Designing a minibinder for a Micrococcales tyrosine-protein phosphatase

The target is a tyrosine-protein phosphatase from Micrococcales.

Target sequence: MRNLDWDGLPNVRDLGGLPTRLSPTGTTVRGRVARGPRRELLTSAGWLSAARWGLRSVVDLRSADETGPRDSDPAASPPSDLRITLAPTEDQMHPEFRAVCLPILDSPEYWQHNVRILPDLVRKTLEAIAASVPGVFVHCAAGRDRTGMISALLLLAR

Starting binder sequence: MPKINIEAVALFDNDDFSPDLENLGKELKELVKKYMKKISKKDDTPPKPKSFEDYFFEEIYEPP

Predicted structure:
């Protein structure tokens, strides 16, 4: 099943089992990449479920100031040997990003502009995912727009 | 070679990884354009076999 039941964390989905634009007869492989919202929502049981799925690496798409546990988050910690890479896709201090993307940030319409304005950040993020030991969990805050953009790029890049 | 294990897009050799981001940006624009058109028209026609765009937005992007 594409939906992954990692306790505490809504909308976690495996990227496997999809047709690709570059392989019309093939599908993506399960257990390699999953996407979702911020990992700090995971309970201890959620971390166990992620480990059973095969979790080895996290690529966090957020800016550094968004990371870390909040008071309302479960008091659970990732395994000490989990590799976590911070690879932000956005720079909200960038003048053109602010002018073009912020007004439409709640829509995937900004994705093409994110890639055009900040190609080095997007490239570094894709490279970080490609270099990660699978299974890789890719996430942002809500797990929708930044994660959606990167998921689309991963599926298109073949 | 067991292709079943490695059909995901995300396995690039870092030394040789050089994605064409200009082209990917254009493909991303077209993908999004189809999505925006679909949600504005509210098409209720029974589905034919799903396209890649349908699978992506329905099964990855949109909440369940």
């Amino acid at each position: 099943m594409r939906n992954l039941d990692w306790d505490g964390l809504p909308n976690v989905r495996d990227l496997g089992g999809l047709p690709t634009r570059l392989s019309p007869t093939g599908t993506t492989v399960r257990g390699r990449v999953a996407r979702g919202p911020r990992r700090e929502l995971l309970t201890s049981a959620g971390w166990l479920s992620a480990a059973r799925w095969g979790l080895r690496s996290v690529v966090d798409l957020r800016s550094a100031d968004e990371t870390g546990p909040r008071d309302s988050d479960p008091a659970a910690s990732p395994p000490s040997d989990l590799r976590i890479t911070l690879a932000p896709t956005e720079d909200q201090m960038h003048p053109e990003f602010r002018a073009v993307c912020l007004p439409i940030l709640d829509s995937p319409e900004y994705w093409q502009h994110n890639v055009r304005i900040l190609p080095d950040l997007v490239r570094k993020t894709l490279e970080a995912i490609a270099a990660s030991v699978p299974g890789v969990f890719v996430h942002c805050a809500a797990g929708r727009d930044r994660t959606g953009m990167i998921s689309a790029l991963l599926l298109l890049a073949r | 070679m067991p292709k079943i294990n490695i059909e995901a897009v995300a396995l690039f050799d870092n030394d040789d990884f050089s994605p064409d981001l200009e082209n990917l940006g254009k493909e991303l624009k077209e993908l999004v354009k189809k999505y925006m058109k679909k949600i504005s028209k509210k098409d209720d026609t029974p589905p034919k076999p799903k396209s890649f765009e349908d699978y992506f937005f329905e099964e990855i992007y949109e909440p369940p």

All structures and binding effects here are computed predictions, not laboratory measurements.

What happens when the starting binder takes lysine in place of Ala8 and arginine in place of Glu27?

Result: The variant scores above the start and becomes the current lead. Glu27 only grazes target Leu156, whereas Arg27 lies against it and hydrogen bonds to its backbone, as suits a long side chain tipped with donors. Lys8 sits near the like-charged target Arg32, so Arg27 seems the likelier contributor, though neither is tested alone.

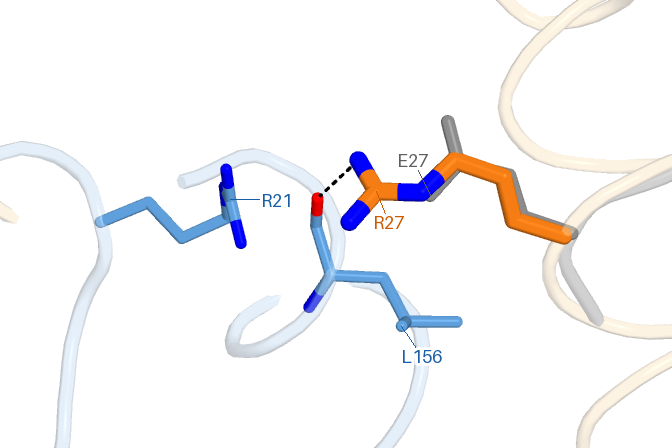
Arginine (orange) in place of Glu27 (gray), with target Arg21 and Leu156 in blue. Dashes in these pictures mark polar contacts in a single prediction; some don't hold up in repeat predictions, and the text doesn't count them.

How does the current lead fare with isoleucine in place of Val9 and valine in place of Ile60?

Result: It becomes a poorer predicted binder, so neither replacement is kept. Ile60 touches target Arg2, Leu15, Leu18 and Arg35. With valine the binder repositions, and residue 60 meets target Ser151 and moves its backbone hydrogen bond from Arg13 to Arg35. Valine may be too short for the original site. Position 9 makes only light contact either way.

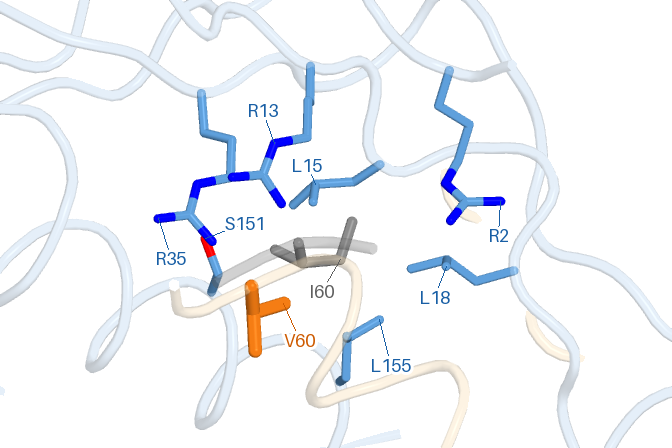
Valine in place of Ile60, with target Arg13, Leu15, Leu18, Arg35 and Ser151.

What about histidine in place of Glu7 and tryptophan in place of Tyr61?

Result: This variant scores below the current lead. Tryptophan keeps tyrosine's contacts with target Pro108, Trp111 and Arg144, but the hydrogen bonds to Arg144 and Asp145 disappear and the binder moves, suggesting that the hydroxyl matters. His7 finds no lasting partner.

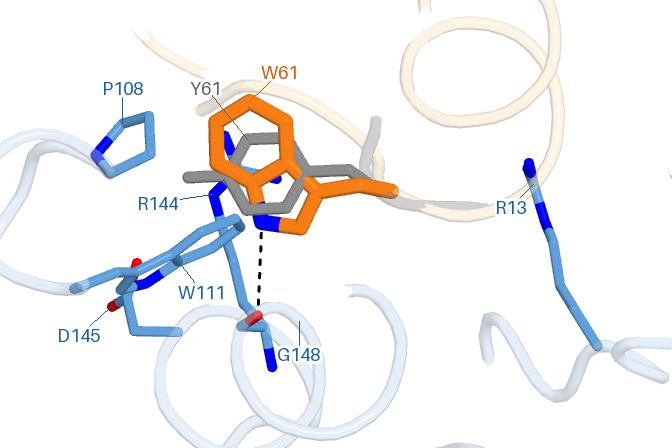
Tryptophan in place of Tyr61, with target Pro108, Trp111, Arg144 and Asp145.

What follows from leucine in place of Ile6 and glutamate in place of Tyr61?

Result: The pair is predicted to be very harmful. The binder settles differently, and Glu61 holds none of tyrosine's contacts. Glutamate lacks the ring, and target Asp145 may repel its charge. Leu6 merely brushes target Ala130.

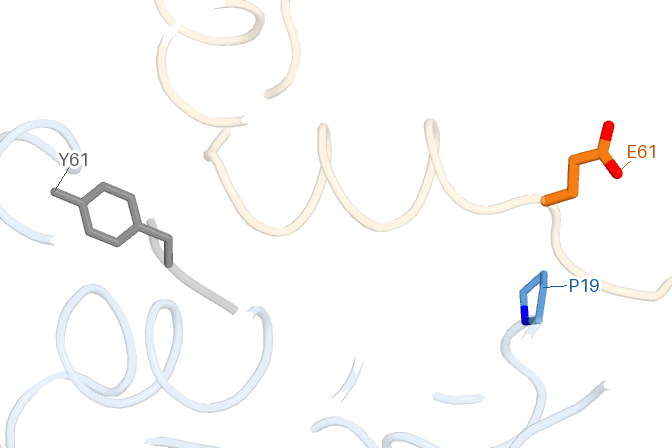
Glutamate in place of Tyr61, with target Pro19 and the old binder overlaid on the new pose.

How do leucine in place of Val9 and glycine in place of Ala10 affect the design?

Result: It is far more likely to bind, by the model, and becomes the current lead. Val9 only skims target Val29, but Leu9 rests on target Ile129 and Ala130 and forms a backbone hydrogen bond to Arg32. Gly10 gives up alanine's backbone bond to target Arg158. As the binder rearranges, its Ile4 reaches target Leu126 and its Ile6 reaches target Leu154 and Ala157. Leucine's reach and glycine's flexibility may together fit the loop to this nonpolar surface.

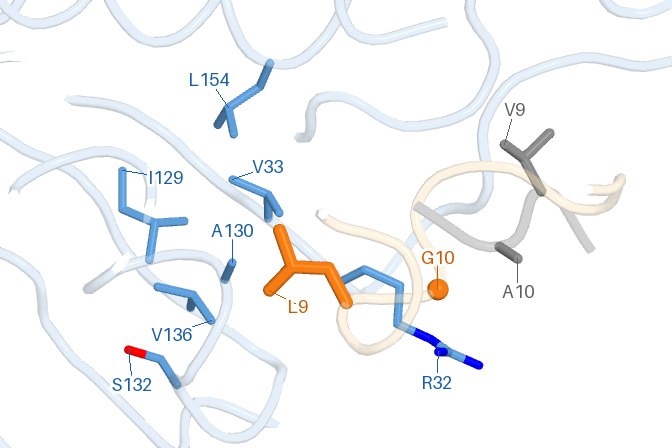
Leucine and glycine in place of Val9 and Ala10, with target Arg32, Ile129 and Ala130 and the old binder overlaid on the new pose.

What if this lead takes isoleucine in place of Leu11 and glutamate in place of Tyr61?

Result: The variant scores far below it. No reliable placement emerges, so the new contacts are unknown. At stake are Tyr61's interactions and those of Leu11, which touches target Leu15 and Thr28 and pairs backbones with Val29.

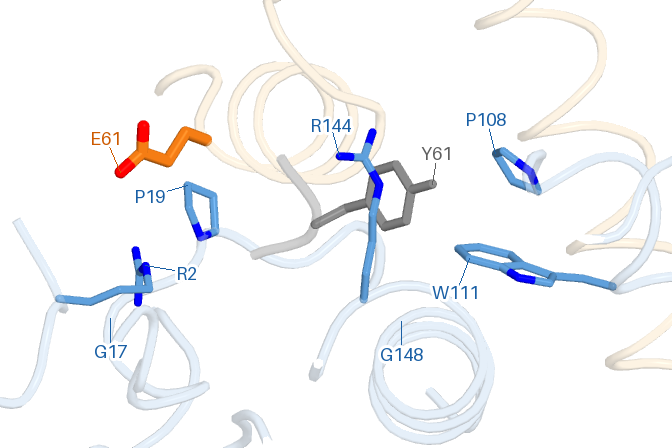
Glutamate in place of Tyr61, overlaid on the earlier design's pose, with target Pro108, Trp111 and Arg144.

What is the effect of glutamate in place of both Pro2 and Tyr61?

Result: The design is a much poorer predicted binder. In an altered arrangement, Glu61 lies against target Pro19 and misses tyrosine's partners. Pro2 has no stable contact, while Glu2 approaches target Glu127, possibly adding repulsion.

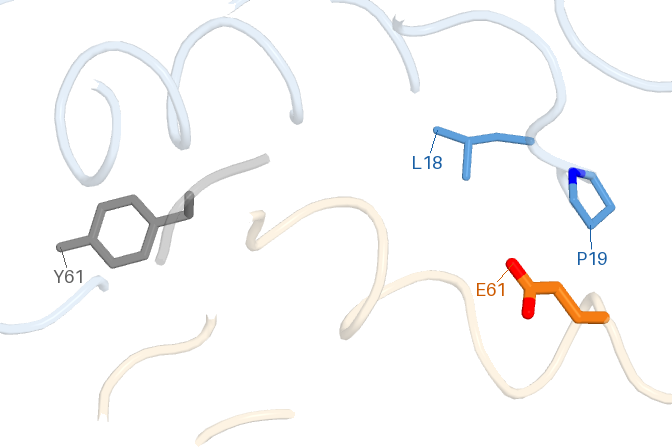
Glutamate in place of Tyr61, with target Leu18 and Pro19 and the old binder overlaid on the new pose.

How does a variant with glutamine in place of Asn5 and lysine in place of Glu62 compare?

Result: It scores below the current lead. Position 5 still just brushes target Ala130, but position 62 loses its backbone hydrogen bond to target Arg13. A positive side chain may be unwelcome beside that arginine.

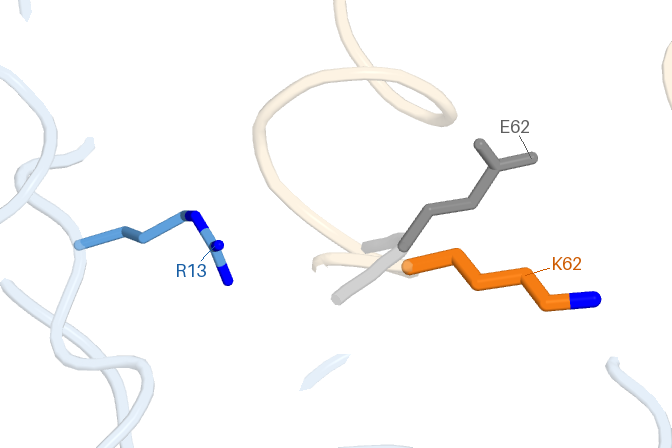
Lysine in place of Glu62, with target Arg13.

What comes of phenylalanine in place of Leu9 and glutamine in place of Arg27?

Result: Binding is much less likely, by the model. Phe9 keeps target Ile129 and Ala130 and adds Val33, but loses the backbone bond to Arg32, while binder Ile4 and Ile6 lose their nonpolar contacts. Gln27 still touches target Leu156, without arginine's bonds to the Leu156 and Arg158 backbones. Either replacement could be responsible.

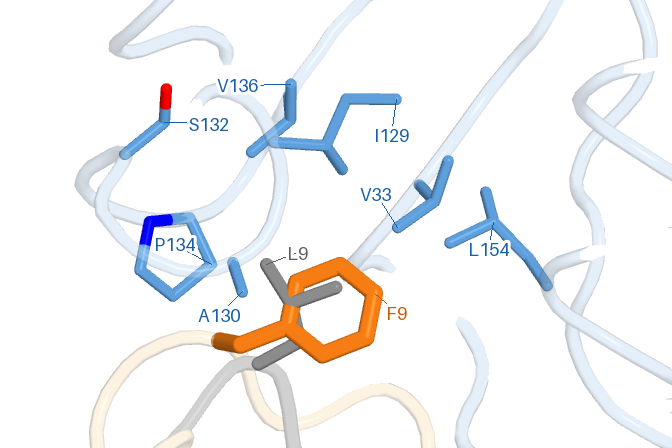
Phenylalanine in place of Leu9, with target Val33, Ile129 and Ala130.

What happens with glutamate in place of Phe52 and glutamine in place of Pro64?

Result: Together they are predicted to be very harmful. Phe52 lies against target Arg21 and Leu155, whereas Glu52 meets Pro19 and Thr20 and bonds to the Arg21 backbone. Binder Phe56 also loses target Trp111 and Ser151, so the new bond may not repay the lost burial. Position 64 trades target Asn11 for Arg13.

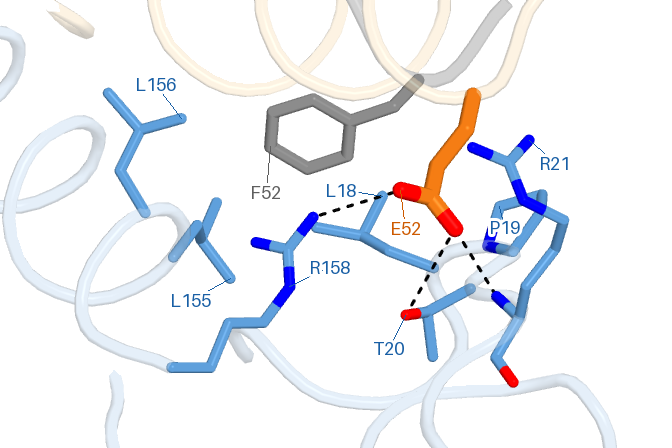
Glutamate in place of Phe52, with target Pro19, Thr20, Arg21 and Leu155.

How does the design respond to valine in place of Leu24 and tryptophan in place of Glu58?

Result: It scores far below the current lead. Position 24 exchanges target Leu156 and Ala157 for Leu153, and valine, shorter and less suited to a helix, probably covers this patch less well. Trp58, like the glutamate, hardly reaches target Arg13.

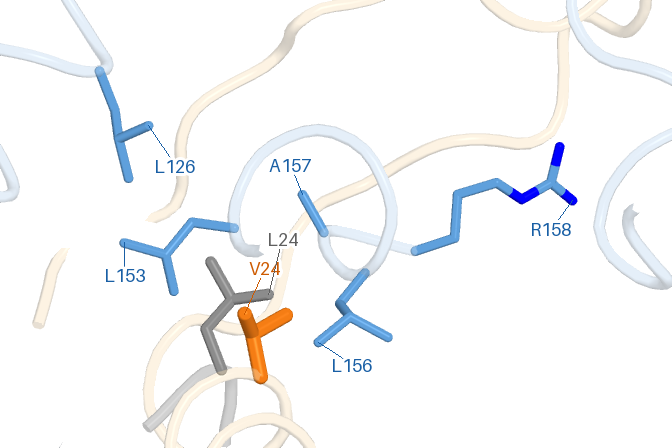
Valine in place of Leu24, with target Leu153, Leu156 and Ala157.

What about valine in place of Ile6 and leucine in place of Phe17?

Result: This is a poorer predicted binder. Val6 retains target Ala157 but loses Leu154, and Leu17 retains target Arg158 but loses Ala157. Both remain nonpolar, which suggests that size also counts.

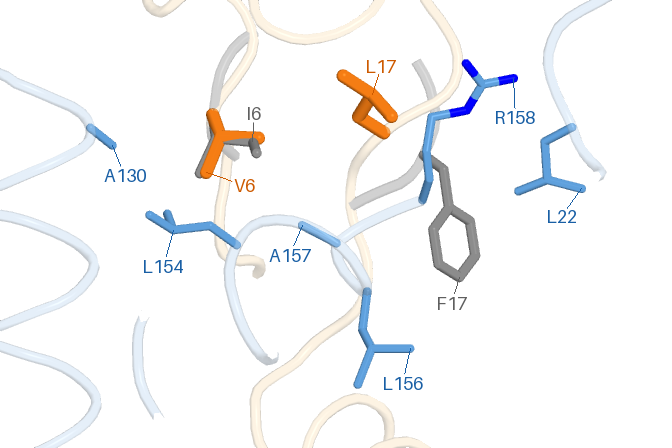
Valine and leucine in place of Ile6 and Phe17, with target Leu154, Ala157 and Arg158.

What do leucine in place of Tyr55 and glutamate in place of Tyr61 bring?

Result: The variant is far less likely to bind, by the model. The binder moves, Leu55 loses the ring's contact with target Pro19, and Glu61 only grazes target Arg158. Every variant with Glu61 falls steeply whatever accompanies it, which implicates that replacement without isolating it.

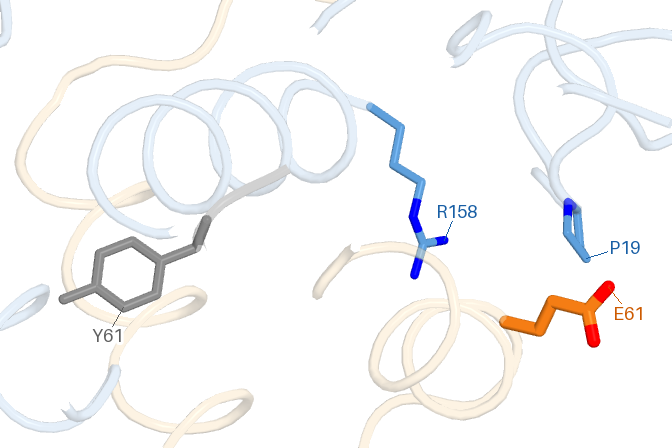
Glutamate in place of Tyr61, with target Pro19 and Arg158 and the old binder overlaid on the new pose.

How do proline in place of Glu58 and methionine in place of Glu62 fare?

Result: The combination scores far below the current lead. Neither new residue holds the target, and binder positions 60 and 62 both lose backbone hydrogen bonds to target Arg13. Proline may distort the second helix, although methionine's share is unknown.

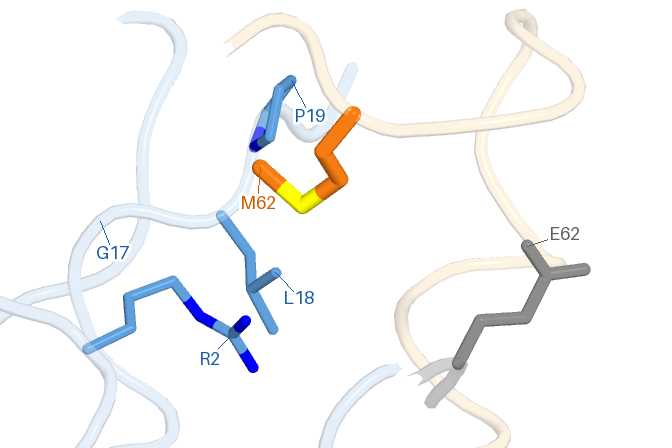
Methionine in place of Glu62, with target Arg2, Leu18 and Pro19 and the old binder overlaid on the new pose.

What follows from glutamine in place of Leu28 and proline in place of Glu59?

Result: These replacements are predicted to be strongly harmful. Gln28 keeps target Trp111 and Leu153 and bonds to the Met149 backbone, but loses Leu156. Pro59 forfeits the salt bridge to target Arg2 and the backbone bond to Arg13. A polar group in a nonpolar patch and a proline in a helix are both plausible costs.

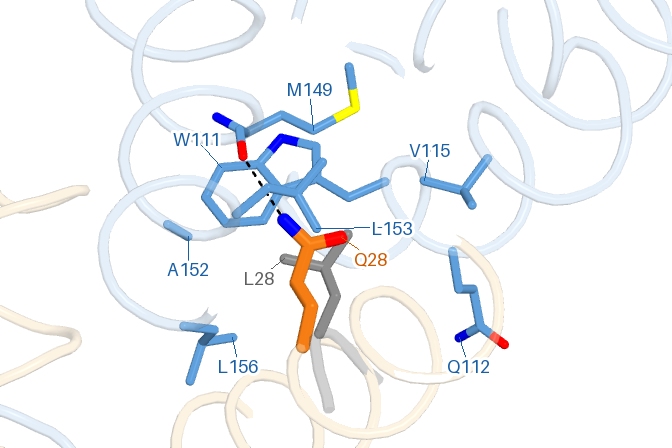
Glutamine in place of Leu28, with target Trp111, Met149, Leu153 and Leu156.

What if the binder has glutamine in place of Ile60 and phenylalanine in place of Tyr61?

Result: It scores below the current lead. Gln60 leaves target Leu15 and Leu18 and hydrogen bonds to Arg35 and the Arg144 backbone. Phe61 keeps target Pro108 and Arg144 but loses Trp111 and tyrosine's hydrogen bonds. The new polar contacts apparently do not compensate.

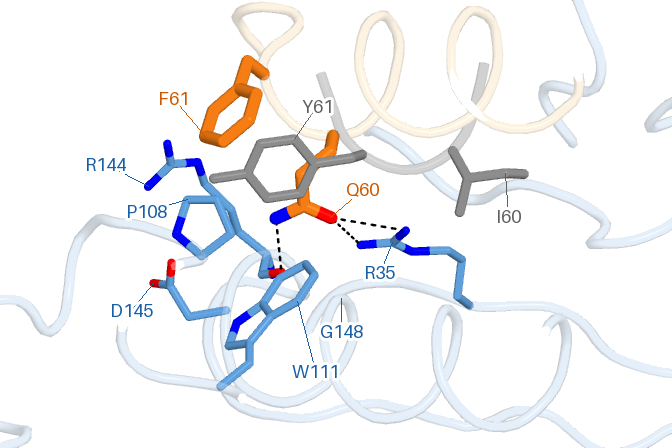
Glutamine and phenylalanine in place of Ile60 and Tyr61, with target Arg35, Arg144 and Asp145 and the old binder overlaid on the new pose.

The best design overall carries Lys8, Leu9, Gly10 and Arg27. It is a far better predicted binder than the start, with a confidently modelled interface.

Final binder sequence: MPKINIEKLGLFDNDDFSPDLENLGKRLKELVKKYMKKISKKDDTPPKPKSFEDYFFEEIYEPP

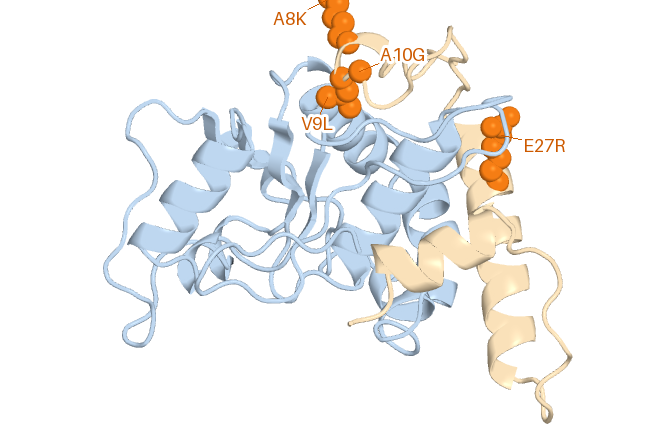
The final complex, with the target pale blue, the binder pale orange and side chains that differ from the start as orange spheres.

Because replacements come in pairs, each position's preference is an inference. In the binder's opening loop, the predictions favor isoleucine at 6, leucine at 9 beside glycine at 10, and phenylalanine at 17, covering target Ile129, Ala130, Leu154 and Ala157. In the first helix, they favor leucines at 24 and 28 against the surface around target Trp111 and Leu156, with arginine at 27 bonding to the target backbone.

In and just beyond the second helix, they favor aromatic rings at 52 and 55, isoleucine at 60, and glutamates at 59 and 62 near target Arg2 and Arg13. The best-supported preference is tyrosine at 61, which offers a ring to target Pro108 and Trp111 and a hydroxyl to Arg144 and Asp145. The predictions disfavor glutamate at 61, smaller or polar side chains at the nonpolar contacts, and proline in the second helix.